Biochemist: The target is a DUF4325 domain-containing protein from Bacteroides, with this sequence: MTISILSDFNESPGPRYCKQGKASGEEFYHKILNSKFADAIKSKQKLQLNLDGTDGYMSSFWDEAIGNLVFDFSSQKVNEYLEIISKEEPVWKELIFKSIIPEWEERRIKNDTPKKTSQNDHKAWFRLVNGQLEQKIWISSSVV

The starting minibinder is: MTRRQKIRRIRKLALQLIVGGHAEVAENLFELLFKIRDGRKTEEELRRATEESVAEALAEVSDPDLRSAIEEIRELMLELA

The predicted pose of the binder on its target:
């Protein structure tokens, strides 16, 4: 299973949150990445993200998209099923697997829920709960 | 340089800041690109915000190569405004 960011999402990926602008990491996660990753788990196939060809990325874009992925599926499943192609900028693969995923696993264990800035506009999304994929509108814990 | 080439160059320069351990500085500078793309601010507001963000970045970054990258980002941002 392959997602091309350039052809399947946006040629100029945007900021962290939907409220900050178009083509955000939050938007990418909820519109494309979440359901495709759930499908990859169901079919026991790896999901490949191809990052090449875009105008580039903010680190916060990938931090939000992959951070939500780790929070909903655990780092174990993300490491097992996610592959990154970033030949133009190899640093993204390193940043995702060596920094973002481990840091967000710590947040997942502490139940430090990702912020949603378009929660009313997000459809129900998948989360792995006790080994099973559940799909609903997940209520965020307060981080106050 | 075209508008897209300027945006791509800014993102490559910001990647140097990320690699250099200044990801928050890079993100703060990038917020301006999304304000420019949205078109909700005047040219003067964008110029002022750019100069303020650059001043904050230069206050935190001492590496000469990274400071040069920040100055190039400033120039490209002002051309996009």
């Amino acid at each position: 299973m392959t997602i091309s960011i350039l052809s399947d999402f946006n040629e100029s990926p945007g900021p962290r949150y939907c409220k900050q602008g178009k083509a955000s990491g939050e938007e990418f996660y909820h519109k494309i990445l979440n359901s495709k990753f759930a499908d990859a788990i169901k079919s026991k196939q790896k999901l490949q993200l191809n990052l090449d060809g875009t105008d580039g990325y903010m680190s916060s874009f990938w931090d939000e998209a992959i951070g939500n992925l780790v929070f909903d599926f655990s780092s174990q499943k993300v490491n097992e099923y996610l592959e990154i192609i970033s030949k133009e900028e190899p640093v993204w693969k390193e940043l995702i697997f060596k920094s973002i995923i481990p840091e967000w696993e710590e947040r997942r264990i502490k139940n430090d829920t990702p912020k949603k800035t378009s929660q009313n506009d997000h459809k129900a999304w998948f989360r792995l709960v006790n080994g099973q994929l559940e799909q609903k509108i997940w209520i965020s814990s307060s981080v106050v | 340089m075209t508008r897209r080439q300027k945006i791509r160059r800014i993102r490559k320069l910001a990647l140097q800041l990320i690699v250099g351990g200044h990801a928050e500085v890079a993100e703060n500078l990038f917020e301006l690109l999304f304000k420019i793309r949205d078109g909700r601010k005047t040219e003067e507001e964008l110029r002022r915000a750019t100069e303020e963000s650059v001043a904050e970045a230069l206050a935190e970054v001492s590496d000469p190569d990274l400071r040069s990258a920040i100055e190039e980002i400033r120039e490209l941002m002002l051309e996009l405004a």

All structures and outcomes discussed here are a model's predictions, plausible but not confirmed by measurement.

What happens with the binder mutations Arg8→Lys and Leu15→Phe, both in helix 1?

Structural biologist: Arg8 hydrogen-bonds to the target's Thr54 backbone, rests on Asp55 and forms a salt bridge with Glu88, while Leu15 lies against the target's Glu89, Val91 and Trp92. Computed binding goes down sharply. The variant has no reliable placement on the target, so neither mutation can be singled out.

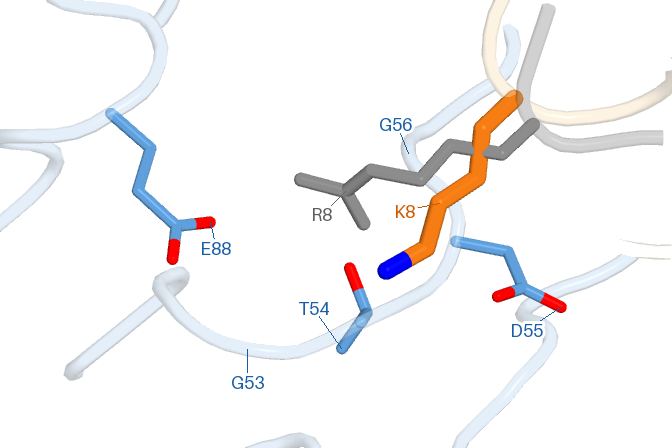
Arg8→Lys near target Thr54, Asp55 and Glu88, with the old side chain gray, the new one orange and target residues blue. In every panel, a dashed line is a polar contact in that particular model; some don't hold up in repeat predictions, and the text doesn't count them.

Biochemist: What about Arg8→Asn with Val19→Phe?

Structural biologist: Arg8 has those same partners, and Val19, further along helix 1, only grazes the target's Val91. The modelled interaction gets much weaker. Again the binding arrangement is uncertain, leaving no contacts to explain the loss.

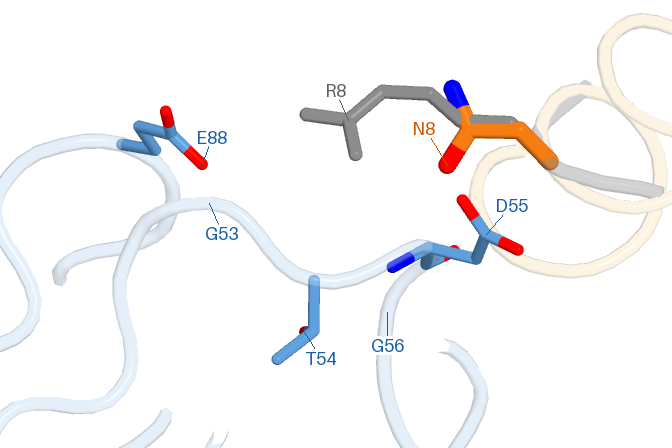
Arg8→Asn, overlaid on the parent's pose, near target Thr54, Asp55 and Glu88.

Biochemist: And Arg11→Tyr?

Structural biologist: Arg11, in helix 1, hydrogen-bonds to the target backbone at Pro13 and Gly56 and leans on Asp55 and Gly56. The modelled interface improves greatly, and this variant becomes the parent. Tyr11 keeps the Pro13 bond and the packing, gives up the Gly56 bond and adds contact with the target's Tyr57. A rigid ring probably fits between these loops better than a flexible chain. Elsewhere, binder Arg4 settles against target Glu11, and binder Arg8 loses its bond to Thr54.

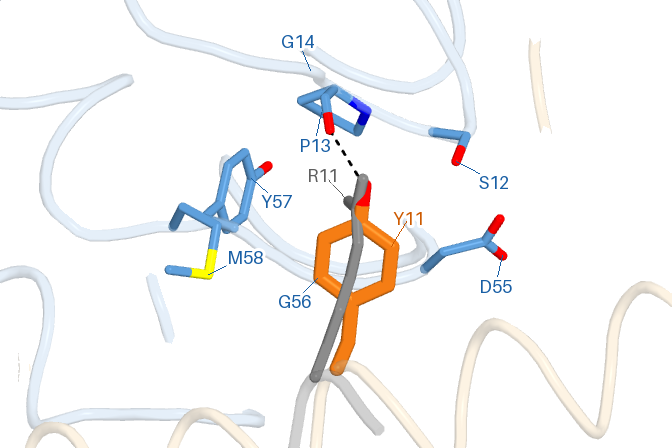
Arg11→Tyr among target Pro13, Asp55, Gly56 and Tyr57.

Biochemist: How does Leu15→Arg fare?

Structural biologist: Leu15 covers the target's Glu89, Val91 and Trp92. The mutation is predicted to diminish binding severely. Arg15 forms a salt bridge with Glu89 but leaves Val91 and Trp92. Although binder Ile18 now meets Trp92, the new charge pair seems a poor trade for leucine's hydrophobic packing.

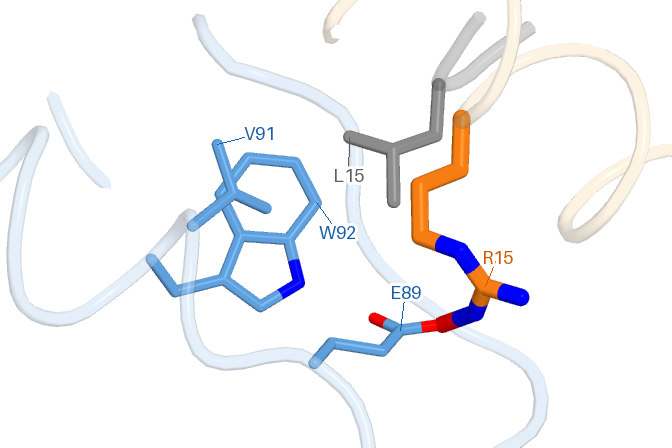
Leu15→Arg beside target Glu89, Val91 and Trp92.

Biochemist: What does Ile7→Tyr do alongside Arg8→Lys?

Structural biologist: Ile7, in helix 1, brushes the target's Ser12 and Asp55, and in this parent Arg8 packs and pairs its charge with Asp55. The modelled interface deteriorates badly. Lys8 keeps the salt bridge, but Tyr7 finds no stable partner and the binder shifts. Its Tyr11 trades the target's Pro13 for hydrogen bonds to Tyr57 and Glu89, and its Arg4 leaves Glu11. That displacement may be the cost, though either mutation could cause it.

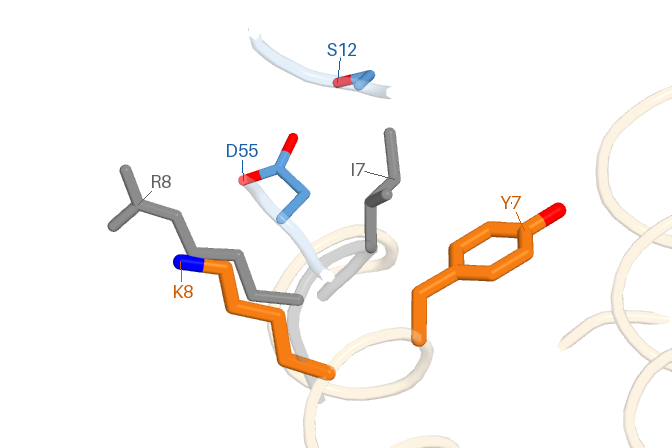
Ile7→Tyr and Arg8→Lys near target Ser12 and Asp55.

Biochemist: Suppose Leu15→Phe comes with Phe34→Tyr?

Structural biologist: Leu15 sits on the target's Glu89, Val91 and Trp92; Phe34, in helix 2, sits on its Gly14, Pro15 and Met58. Computed binding goes far down. Phe15 loses Glu89 and Tyr34 loses Met58, suggesting a poorer fit at both patches, but their contributions cannot be separated.

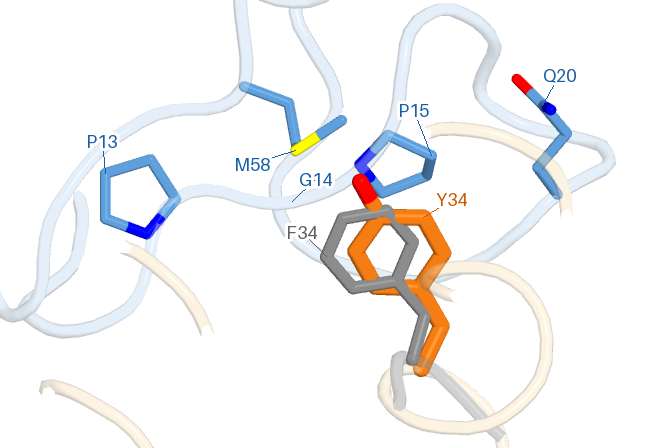
Phe34→Tyr near target Gly14, Pro15 and Met58.

Biochemist: What about Ile7→Phe alone?

Structural biologist: Ile7 has only glancing contact with target Ser12 and Asp55. The modelled interaction gets weaker. Phe7 hardly reaches Asp55, and the binder moves: its Arg8 and Tyr11 find new polar contacts, but its Arg4 loses target Glu11. The binder also moves in the Tyr7 variant, so an aromatic ring may be too bulky here.

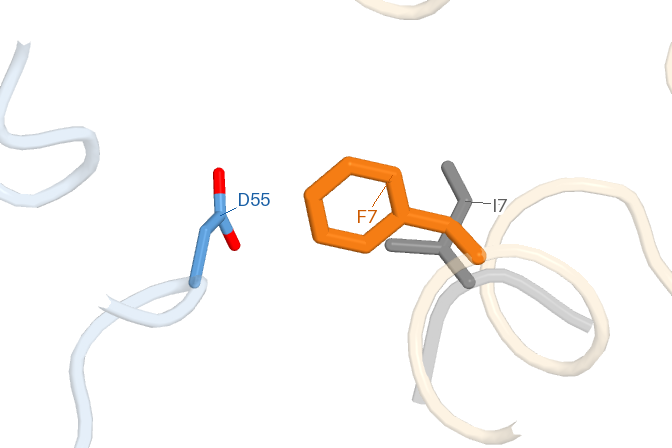
Ile7→Phe near target Asp55, with the parent overlaid on the new pose.

Biochemist: And Ile7→Leu?

Structural biologist: Starting from the same light contacts, computed binding is essentially unchanged, and the parent keeps Ile7. Leu7 just skims target Asp55. An aliphatic side chain of the same size apparently fits without adding anything.

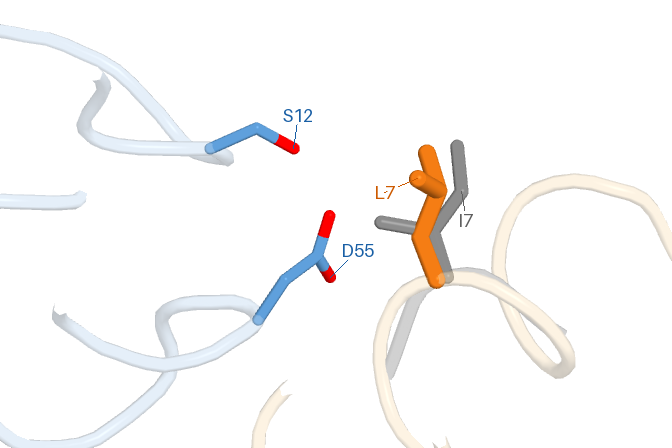
Ile7→Leu beside target Ser12 and Asp55.

Biochemist: What follows from Tyr11→Asn?

Structural biologist: Tyr11 bonds to the target's Pro13 backbone and lies across Asp55, Gly56 and Tyr57. This mutation is predicted to diminish binding. Asn11 bonds to the Asp55 backbone and touches Gly56, but no longer reaches Pro13 or Tyr57, and neighbouring contacts rearrange. It is probably too short to span both loops.

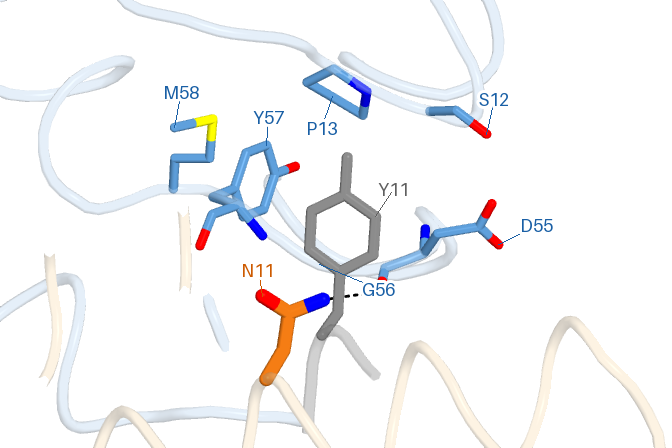
Tyr11→Asn among target Pro13, Asp55, Gly56 and Tyr57.

Biochemist: How about Leu15→Tyr with Phe34→Tyr?

Structural biologist: Leu15 meets the target patch around Trp92, and Phe34 the target's Gly14, Pro15 and Met58. The modelled interface deteriorates greatly. Tyr15 retains the packing and adds hydrogen bonds to target Trp92 and the Tyr57 backbone. Tyr34 bonds to the target's Lys22 backbone but again loses Met58, and binder Tyr11 loses its Pro13 bond. The added hydrogen bonds seem not to repay those losses, though neither mutation is isolated.

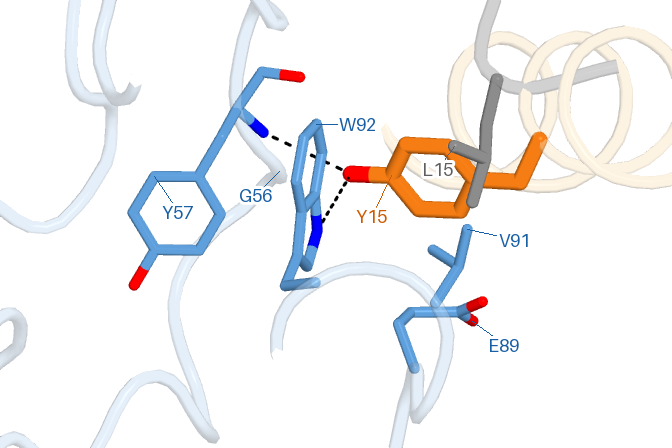
Leu15→Tyr near target Tyr57, Glu89, Val91 and Trp92.

Biochemist: What do Ile18→Val and Asp38→Arg do together?

Structural biologist: Both are peripheral: Ile18 in helix 1 grazes target Ser59 and Trp92, and Asp38 in helix 2 grazes target Gly21 and Lys22. The modelled interaction stays about as strong, so neither is carried forward. Val18 rests against Ser59, Arg38 bonds to the target's Gln20 backbone, and binder Arg37 gains a bond to Ser12. Such edge contacts may be worth little.

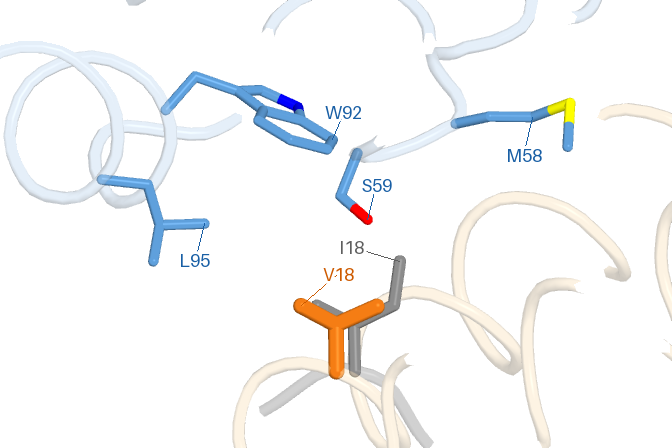
Ile18→Val near target Met58, Ser59 and Trp92.

Biochemist: And Glu27→Gln?

Structural biologist: Glu27, in helix 2, lies against target Met58 and hydrogen-bonds to Ser60. Computed binding goes down steeply. Gln27 still bonds to Ser60 but loses the Met58 contact. The charged carboxylate may be the better acceptor here, holding the side chain against Met58, though the contact change is modest for so large an effect.

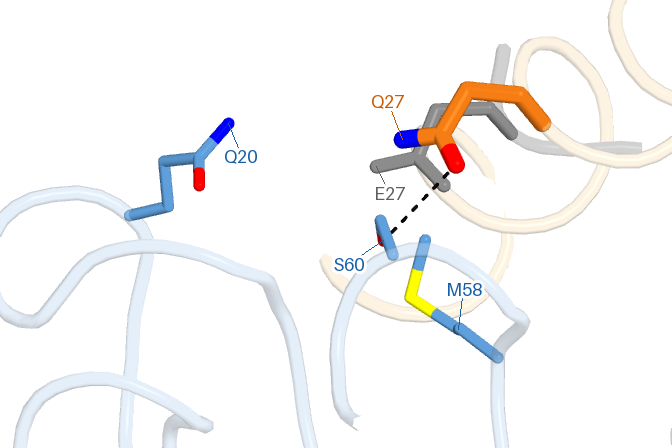
Glu27→Gln beside target Gln20, Met58 and Ser60.

Biochemist: What happens with Arg37→Leu?

Structural biologist: From helix 2, Arg37 hydrogen-bonds to the target backbone at Ser12 and Lys22. Computed binding holds about level, and the parent stays. Leu37 makes no lasting contact with the target, so those bonds probably contribute little, perhaps because water serves the backbone equally well.

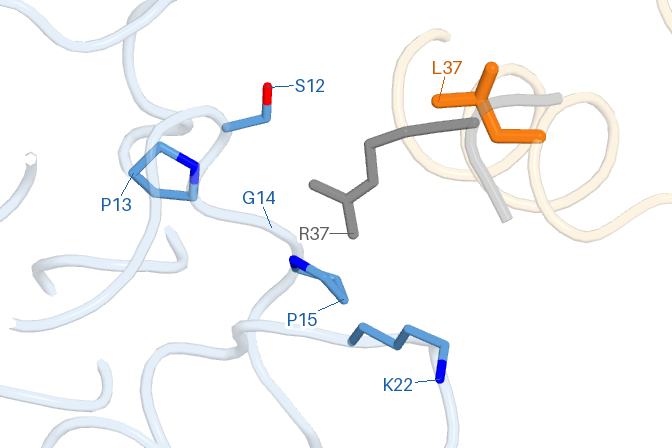
Arg37→Leu near target Ser12, Pro13 and Lys22.

Biochemist: How does Glu27→Tyr compare with the parent?

Structural biologist: It replaces the glutamate that engages target Met58 and Ser60, and the modelled interaction becomes far weaker. No dependable binding arrangement emerges. A large neutral ring plausibly cannot stand in for the carboxylate, but there are no contacts to confirm that.

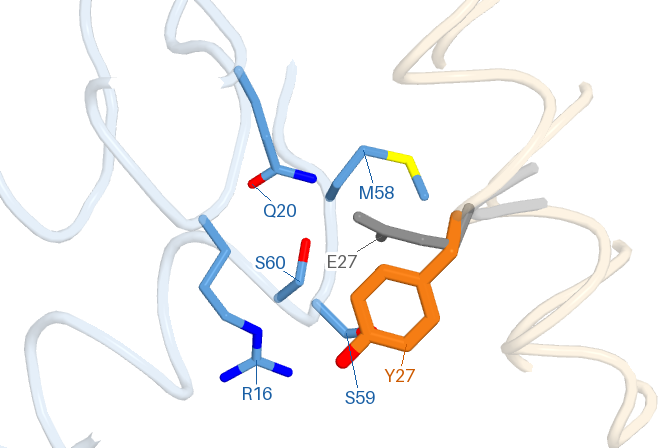
Glu27→Tyr, overlaid on the parent's pose, near target Met58, Ser59 and Ser60.

Biochemist: And Arg4→Lys?

Structural biologist: Arg4, early in helix 1, forms salt bridges with target Glu11 and Asp55 and also packs against Glu11. Predicted binding hardly moves, and Arg4 remains. Lys4 loses the packing but keeps the salt bridges, suggesting that either positive side chain suits this acidic spot.

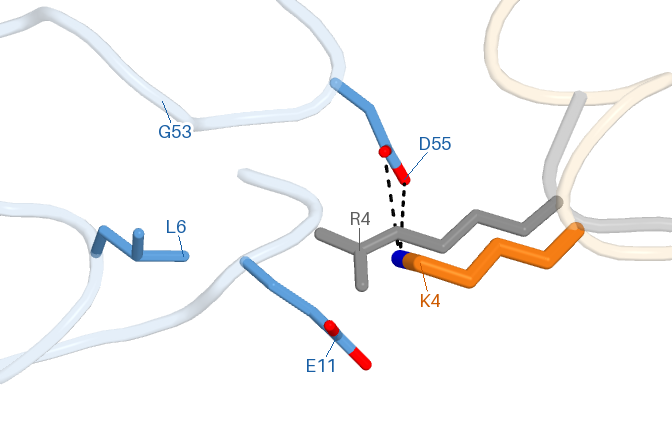
Arg4→Lys beside target Glu11 and Asp55.

Biochemist: What about Arg8→Ser with Glu27→Ile?

Structural biologist: Arg8 pairs with target Asp55, and Glu27 meets target Met58 and Ser60. Together the mutations are predicted to diminish binding greatly, and the binder's placement becomes uncertain. Losing Glu27 could be enough, given the other replacements there, but this pair does not establish it.

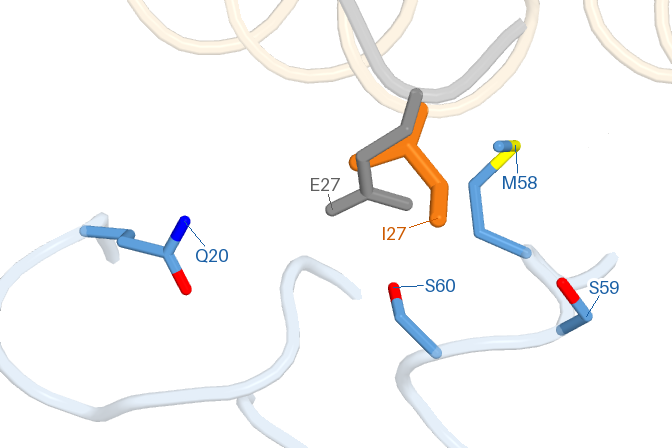
Glu27→Ile, overlaid on the parent's pose, near target Met58 and Ser60.

Biochemist: What comes of Leu32→Val with Val54→Ala?

Structural biologist: Neither Leu32 in the binder's helix 2 nor Val54 in its helix 3 has a steady contact with the target. Computed binding goes up, and both mutations enter the parent. The new residues also stay off the target, so contacts do not explain the gain. Smaller side chains might adjust how the helices sit together, and either mutation could be responsible.

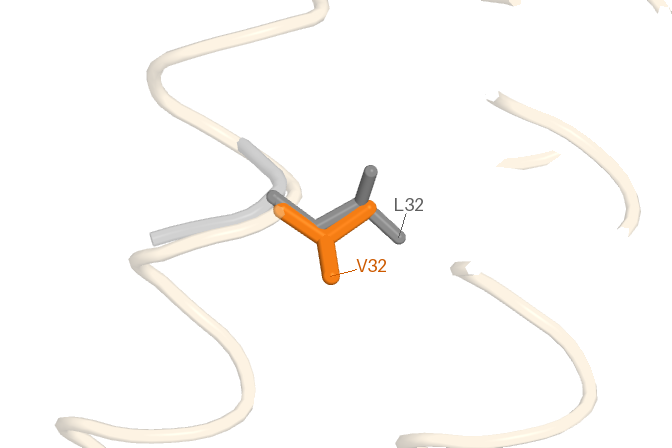
Leu32→Val, with no target residue close enough to be drawn.

Biochemist: And Arg8→Gly on that parent?

Structural biologist: Here Arg8 bonds to the target's Gly53 backbone, besides its packing and salt bridge with Asp55. The modelled interaction is about as strong as before, and Arg8 stays. Gly8 scarcely meets Asp55. Binder Ile18 takes over target Trp92 from Leu15, and binder Glu27 gains contacts with Ser59 and Ser60. Either these adjustments compensate, or Arg8 matters less than its contacts suggest.

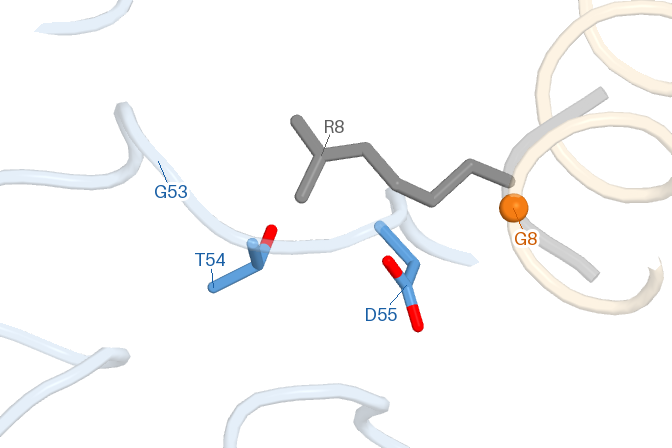
Arg8→Gly near target Gly53, Thr54 and Asp55.

Biochemist: What does Leu33→Phe do?

Structural biologist: Leu33, in helix 2, has no persistent partner on the target. The modelled interaction gets stronger, and the mutation is kept. Phe33 has no such partner either, so any explanation is indirect. The ring may steady the helix that carries the binder's Phe30 and Phe34.

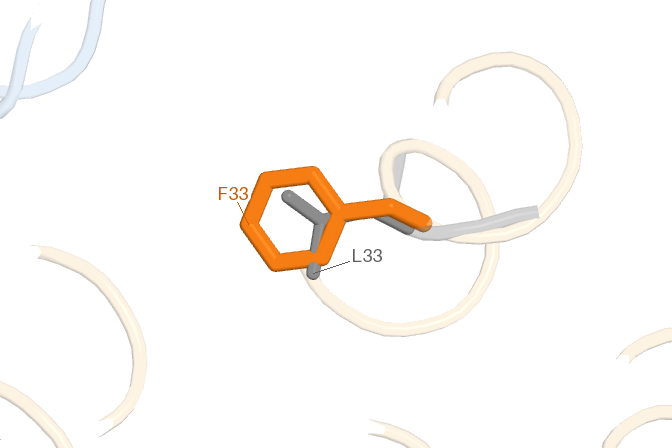
Leu33→Phe, with no target residue near enough to show.

Biochemist: Which design is best overall?

Structural biologist: The one carrying Arg11→Tyr, Leu32→Val, Leu33→Phe and Val54→Ala. Its computed binding is far above the start's, and its interface is confidently predicted. Its sequence is: MTRRQKIRRIYKLALQLIVGGHAEVAENLFEVFFKIRDGRKTEEELRRATEESAAEALAEVSDPDLRSAIEEIRELMLELA

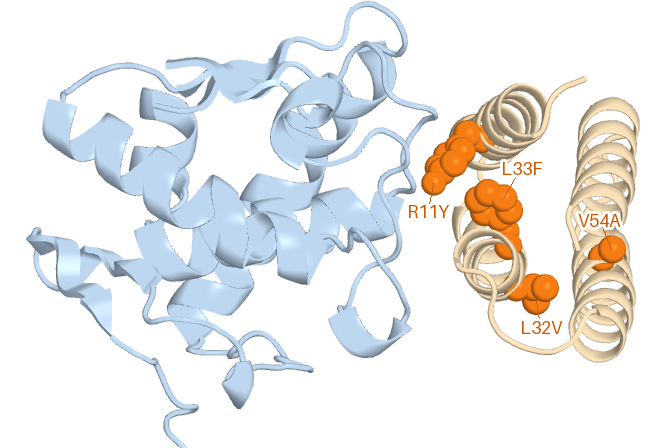
The final complex, with the target pale blue, the binder pale orange and side chains that differ from the start as orange spheres.

Biochemist: So what does this target want from a binder?

Structural biologist: On helix 1, the predictions favor tyrosine at position 11, bonding to the target's Pro13 backbone while covering Asp55, Gly56 and Tyr57. They favor leucine at 15 against target Glu89 and Trp92, and accept either arginine or lysine at 4, facing target Glu11 and Asp55.

On helix 2, they favor glutamate at 27 for target Ser60 and Met58, where even glutamine falls well short. The binder's Phe30 and Phe34 provide hydrophobic cover for Met58, although Phe30 is never varied and Phe34 changes only alongside position 15. Away from the interface, Phe33 and the pairing of Val32 with Ala54 raise computed binding. Binder positions 8 and 37 tolerate glycine and leucine respectively, despite the polar contacts lost.

The predictions argue against aromatic rings at binder position 7, a short side chain at 11, arginine at 15, aromatics at 15 combined with tyrosine at 34, and replacing Glu27. In these variants, an added hydrogen bond or salt bridge does not make up for lost hydrophobic packing.